The target is the outer-membrane lipoprotein LolB from Chitinilyticum, and the sequence used here may cover just one domain of it. The binding site consists mostly of loops, where a series of acidic side chains lies beside a nonpolar patch rich in proline.

Target sequence: MREWLALFSVLVLAACAQLPSAPPSGYALSGKLSIRDARQSQQAMFGWQASAQEDRISIDSPLGQTLAALTIRYDDDGLPLSALFEQGGEMVQAADDPEALLKDLTGLSLPLEGLRWWLRGEVSPFTPAERHEQEGTVTLRQDGWTIEARDFRPLGKRQQPYRIQANRDDLQLRIVITDAIDNPTSELPSAP

The starting design, a 63-residue minibinder: NLELPYDFPPRLRIKVLVHMALRAARAALRAVEKAGGPGAEEIQRRLREIIAVLEEMYEILSQ

In silico complex, binder last:
Amino acid sequence: MREWLALFSVLVLAACAQLPSAPPSGYALSGKLSIRDARQSQQAMFGWQASAQEDRISIDSPLGQTLAALTIRYDDDGLPLSALFEQGGEMVQAADDPEALLKDLTGLSLPLEGLRWWLRGEVSPFTPAERHEQEGTVTLRQDGWTIEARDFRPLGKRQQPYRIQANRDDLQLRIVITDAIDNPTSELPSAP
Amino acid sequence: NLELPYDFPPRLRIKVLVHMALRAARAALRAVEKAGGPGAEEIQRRLREIIAVLEEMYEILSQ
């Protein structure tokens, strides 16, 4: 019996060490983002409320007008199930390709699936990736992007980067977090 | 050469691979729509067929 319990304990520990880290539930980020390519530069404000089963994302113009608001739902494995876009605060539009619809609505080419993880200084568990950490800088390579995350500050039981830069080909995405809340009450104010 | 960060159980590994294929096919569709050119409509049509099949597989794997 002891040998059986010891084998079981080792297998459980190995399995846990091999499983992806789930996003912590109940955090919210807001801030500024910019996208630049060879021809133009665009800026927006954003909000991102994250939980294990759902992300609520808003994209606003620099003047504060909402350009898009969407909810992405995830299954128990953390893979996306659906994306719904809001219009006028009531109508929802289902999107098979939320990144494409977001581009149409806002003009921004945002890598939403990767950003769910990269905003935390983590890689997505669902595509090949590299992660390297040195002296307060985390560098990620995933999905053709190179990401640098800096300015880590405590947020609950984890460290949250407040500056994220991501590059792919001629695209440069810069994100500055201005507010971060651990376990919000769902009364989180929208970005100004 | 990139490696998956985690060693998934077999059914989940298949689901992750189908998800990756869906992302790649949708990215290819976006790229063809942006570039245009000769044959773009036919490539888009074939990519939409591939995406539909992969979506069916993803639904099966999510049950």

The binder lays its N-terminal loop along target residues P125 to E130, while its first helix presents basic side chains to target D75, D77, D97 and E113. Each step mutates the best design so far, called the template, and is judged against it. All structures and effects on binding described here are computed predictions, not measurements.

## Step 1: K34R

The K34R variant is predicted to engage the target about as strongly as the template does. Position 34, in the binder's first helix, makes no steady target contact as lysine or arginine, so keeping its charge plausibly changes little. The pose does shift, with binder P5 leaving target P125 and binder Y6 leaving target L19 and P20. The starting design remains the template.

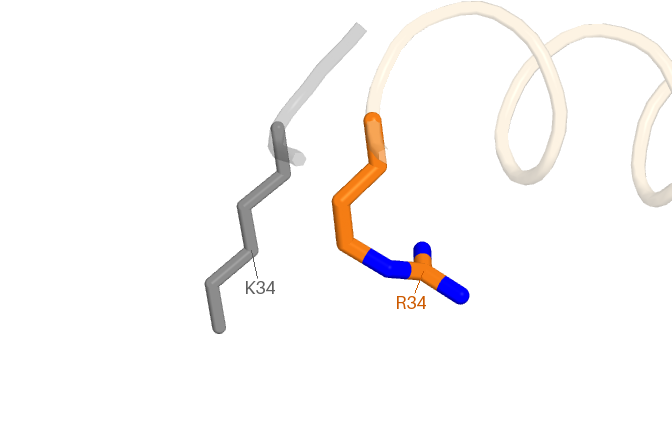
K34R is shown with the old side chain in gray and the new one in orange; target residues, blue in the close-ups, are too distant to appear here. Only one of the repeated predictions is pictured each time, with dashes for its possible hydrogen bonds; the text counts only contacts that most of the models share.

## Step 2: Y6S

What Y6S produces in the prediction is essentially unaltered binding. In the binder's loop, Y6 rests against target Q18, L19, P20 and P125 and hydrogen-bonds to the backbone of target S21. The much smaller serine only grazes P125. The tyrosine's extensive contacts therefore seem to contribute little, a reminder that touching the target does not make a residue essential. The mutation is not kept.

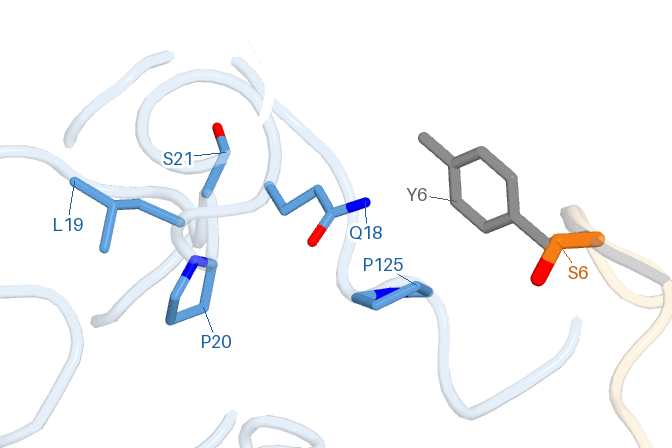
Y6S is shown with target Q18, L19, P20, S21 and P125.

## Step 3: L12A+H19T

Predicted affinity after L12A+H19T is reduced. In the template's first helix, L12 leans on target D77, while H19 lies against target L79, P80 and E113 and hydrogen-bonds to E113. The variant cannot be placed reliably on the target, so its contacts are unknown. Shortening both side chains may remove useful packing, but either mutation could be responsible, and both are discarded.

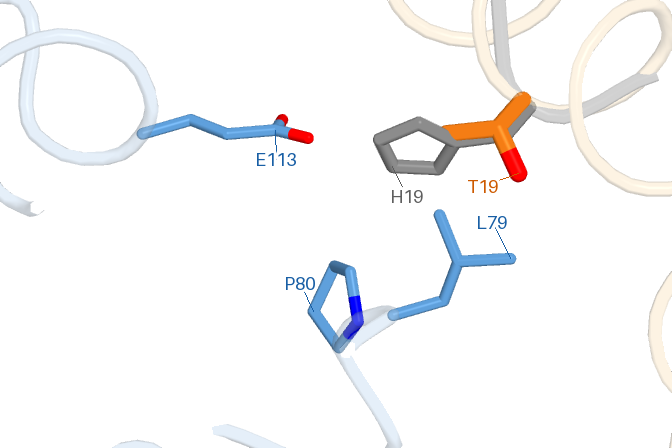
H19T is laid onto the template's pose beside target L79, P80 and E113.

## Step 4: R23M+R26K

The modelled complex with the R23M+R26K variant is about as tight as the template's. In the first helix, binder R23 forms salt bridges with target E113 and D143; neutral methionine loses both but still lies against E113. At binder position 26, lysine keeps arginine's hydrogen bond to the backbone of target D96 and gives up contact with target D97. The R23 salt bridges appear dispensable in this setting. The template is unchanged.

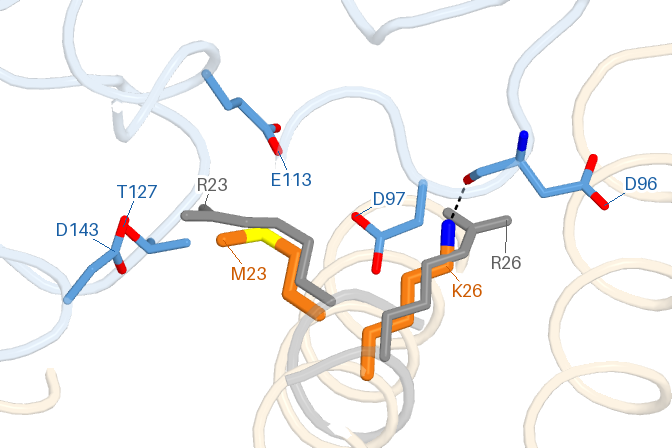
R23M+R26K is shown with target D96, D97, E113, T127 and D143.

## Step 5: V16Q

The V16Q variant's computed affinity is roughly maintained. Binder V16, in the first helix, sits against target F126, whereas the polar glutamine only brushes target L79, F126 and T127. As the pose shifts, binder H19 trades its hydrogen bond with target E113 for one with the backbone of target P80, and binder R23 and R26 gain salt bridges to target D97 and D96, respectively. These gains may offset the lost nonpolar packing. The template keeps valine.

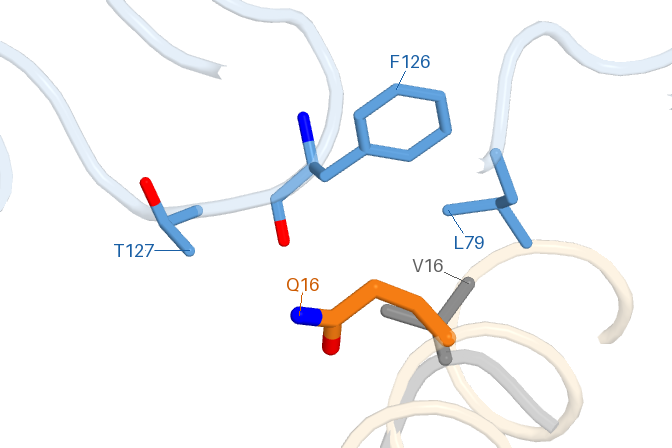
V16Q is shown with target L79, F126 and T127.

## Step 6: K15T+H19F

The K15T+H19F variant is expected to engage the target less strongly than the template. Binder K15, in the first helix, forms salt bridges with target D75 and D77 and touches target L79. Threonine has no charge to offer those aspartates, and phenylalanine cannot reproduce the hydrogen bond from binder H19 to target E113. Either loss could matter, but no dependable pose emerges to show what happens. Neither mutation is carried forward.

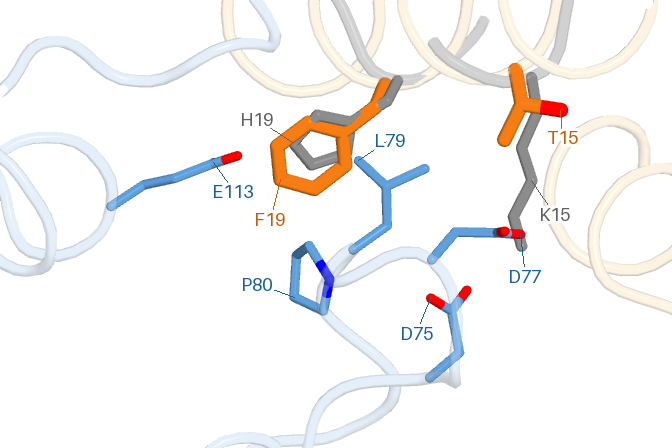
K15T+H19F is laid onto the template's pose beside target D75, D77, L79, P80 and E113.

## Step 7: Y6F+D7V

What Y6F+D7V yields is much the same predicted binding. In the binder's loop, F6 still covers target Q18, L19 and P20, but loses the contact with target P125 and, lacking a hydroxyl, the hydrogen bond to target S21. Binder D7 has no steady partner, and valine there only skims target Q18. As with Y6S, the tyrosine's hydrogen bond looks expendable. The template stays as it is.

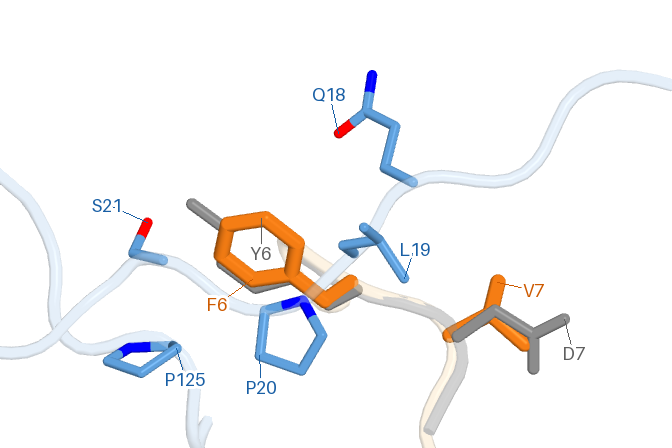
Y6F+D7V is shown with target Q18, L19, P20, S21 and P125.

## Step 8: L12F+E55Q

Computed affinity after L12F+E55Q is lower. Binder E55, in the second helix, lies near the like charge of target D96, so a neutral glutamine might be expected to help. Meanwhile, a bulky ring replaces binder L12 where it meets target D77. A poor fit for that ring is one explanation, but the variant has no trustworthy pose and the two effects cannot be separated. Both mutations are dropped.

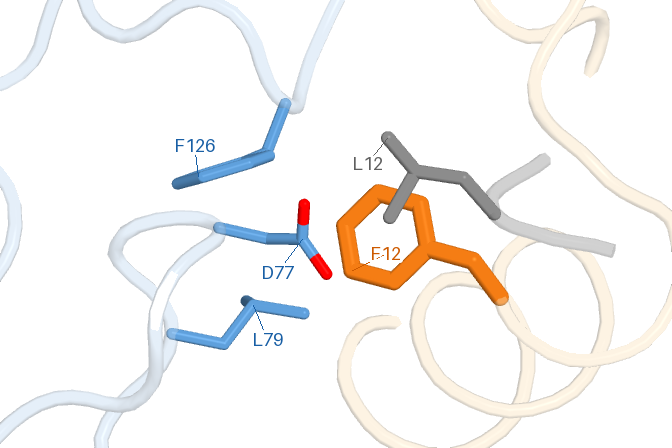
L12F is shown with target D77, L79 and F126.

## Step 9: L2G+F8L

The complex with the L2G+F8L variant is predicted to be far tighter than the template's. In the binder's loop, L2 rests on target P128 and E130, and F8 on target P20, P125 and F126. Their replacements make only light contact, G2 with P128 and L8 with P125 and F126.

Elsewhere, binder P5 gains packing with target V123, binder V16 reaches target L79, and binder R23 switches a salt bridge from target D143 to E99. Binder M20 and R26 lose their packing with target P128 and D97, respectively. Smaller loop residues may let the binder settle better, though the contacts do not readily explain so large a gain. The pair shares the credit, and this variant becomes the template.

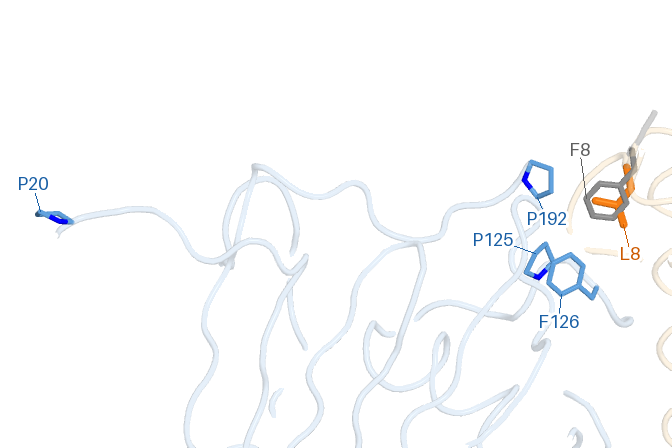
F8L is shown with target P20, P125, F126 and P192.

## Step 10: L12D+R30S

The L12D+R30S variant's predicted affinity falls sharply, and its position on the target is uncertain. Judging from the template, L12D puts a negative charge beside target D77, while R30S removes a salt bridge from the first helix to target D97. Both make the binder less positive against an acidic surface, which may explain the decline. Neither is kept.

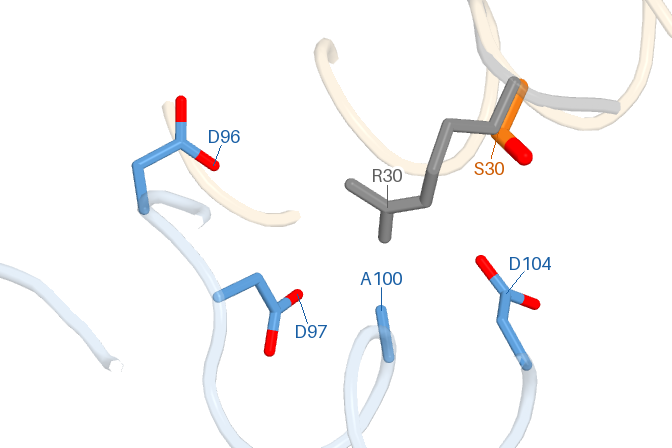
R30S is laid onto the template's pose beside target D96, D97, A100 and D104.

## Step 11: L8I+K15D

The L8I+K15D variant is predicted to engage the target far less strongly than the template, and it has no reliable pose. L8I reshapes a loop side chain that only lightly meets target P125 and F126. K15D reverses the charge that pairs with target D75 and D77. Repulsion among the aspartates is the likelier cause, although L8I cannot be ruled out. The template is retained.

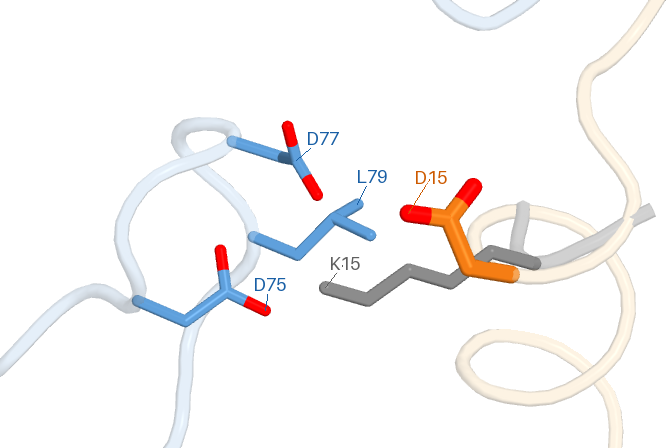
K15D is laid onto the template's pose beside target D75, D77 and L79.

## Step 12: V16I

What V16I produces is tighter predicted binding. Isoleucine touches the same target residues as valine, L79 and F126, and its extra carbon may fill this nonpolar space more fully, something the polar glutamine of step 5 is less suited to do. Binder H19 also moves its hydrogen bond from target E113 to the backbone of target P80, and binder R23 loses its salt bridge to target E99. As a lone mutation, V16I earns the credit, and it joins the template.

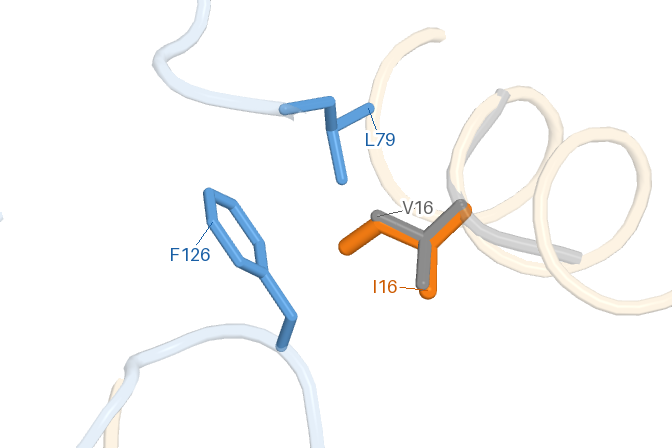
V16I is shown with target L79 and F126, with the old binder laid onto the new pose.

## Step 13: L17P+R30K

Modelled affinity after L17P+R30K is improved. Binder position 17, in the first helix, has no steady target contact before or after. R30K gives up the salt bridge to target D97 for a glancing contact with target D104, and binder I16 and Y58 both lose packing against target L79. These contacts do not explain the gain, and proline usually disrupts a helix. Both mutations enter the template, with their separate contributions unknown.

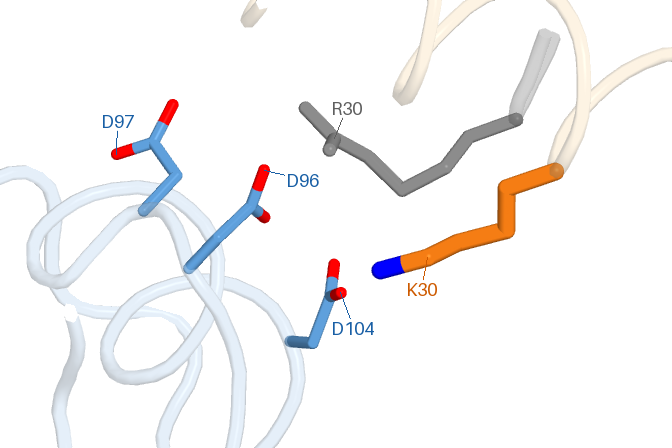
R30K is shown with target D96, D97 and D104.

## Step 14: K15R+I16R

The complex with the K15R+I16R variant is computed to be much weaker than the template's, and its geometry is uncertain. K15R preserves the positive charge facing target D75 and D77 but changes its shape and reach. I16R puts a long, charged side chain where isoleucine meets target F126. That seems the harsher mismatch, though neither mutation is tested alone. Both are set aside.

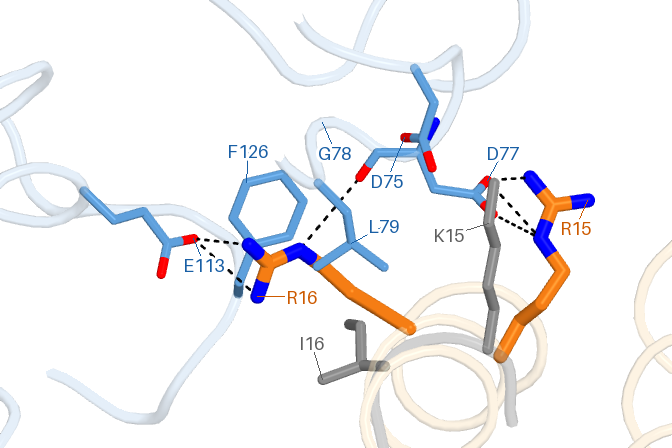
K15R+I16R is shown with target D75, D77, G78, L79, E113 and F126.

## Step 15: K34R

The K34R variant's predicted affinity is about the same as the template's. Binder K34 still has no steady partner, and arginine now just reaches target D104. Although the charges are complementary, so faint a contact apparently adds little, and the template keeps lysine.

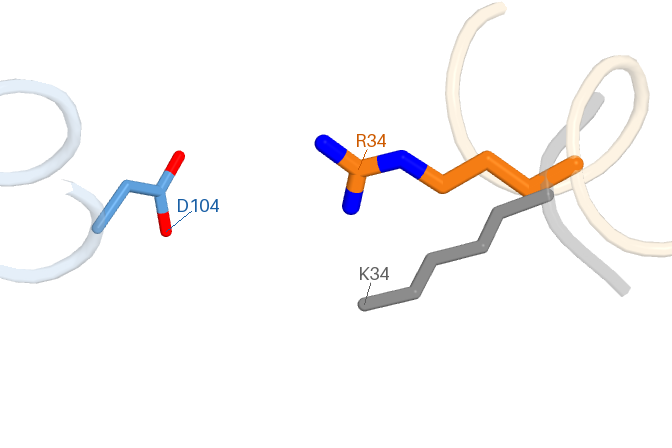
K34R is shown with target D104.

## The best design and what the target favors

The best design comes from step 13 and carries L2G+F8L+V16I+L17P+R30K. It is predicted to bind far more tightly than the starting design, through a confidently modelled interface.

Final sequence: NGELPYDLPPRLRIKIPVHMALRAARAALKAVEKAGGPGAEEIQRRLREIIAVLEEMYEILSQ

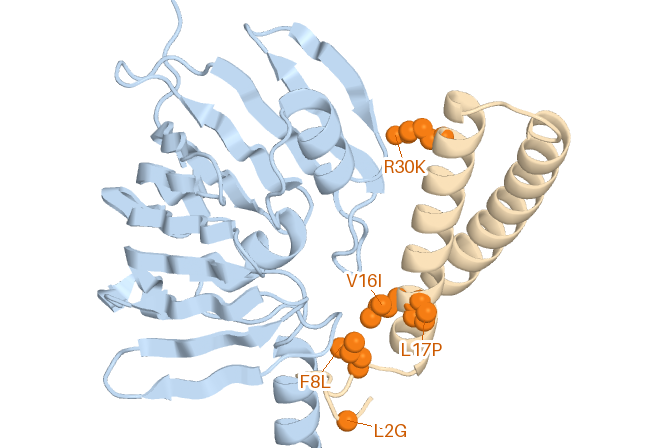
The whole final complex is shown with the target in pale blue, the binder in pale orange and the side chains that differ from the start as orange spheres.

The predictions favor a helix that meets the target's acidic loops with positive charge. Binder K15 pairs with target D75 and D77, binder R11 with D77, binder R23 with D97 and E113, and binder R26 with D96. Not every salt bridge is needed, since variants lacking those at binder position 23 or 30 can hold their own. The safest residues to preserve are binder L12, K15 and H19, the last lying against target L79 and hydrogen-bonding to the backbone of target P80. Every variant altering them has weaker predicted binding, although each carries two mutations.

At binder position 16, facing target F126, the predictions favor a branched nonpolar side chain, with isoleucine ahead of valine. The binder's loop holds on through a backbone hydrogen bond from E3 to target A129 and through packing by L4, P5 and Y6, while binder Y58 adds a hydrogen bond to target D75 from the second helix. The loop tolerates substitution at position 6 and does best with the smaller pair G2 and L8. The predictions argue against acidic residues near target D75 and D77 and, more tentatively, against a bulky charged residue at binder position 16.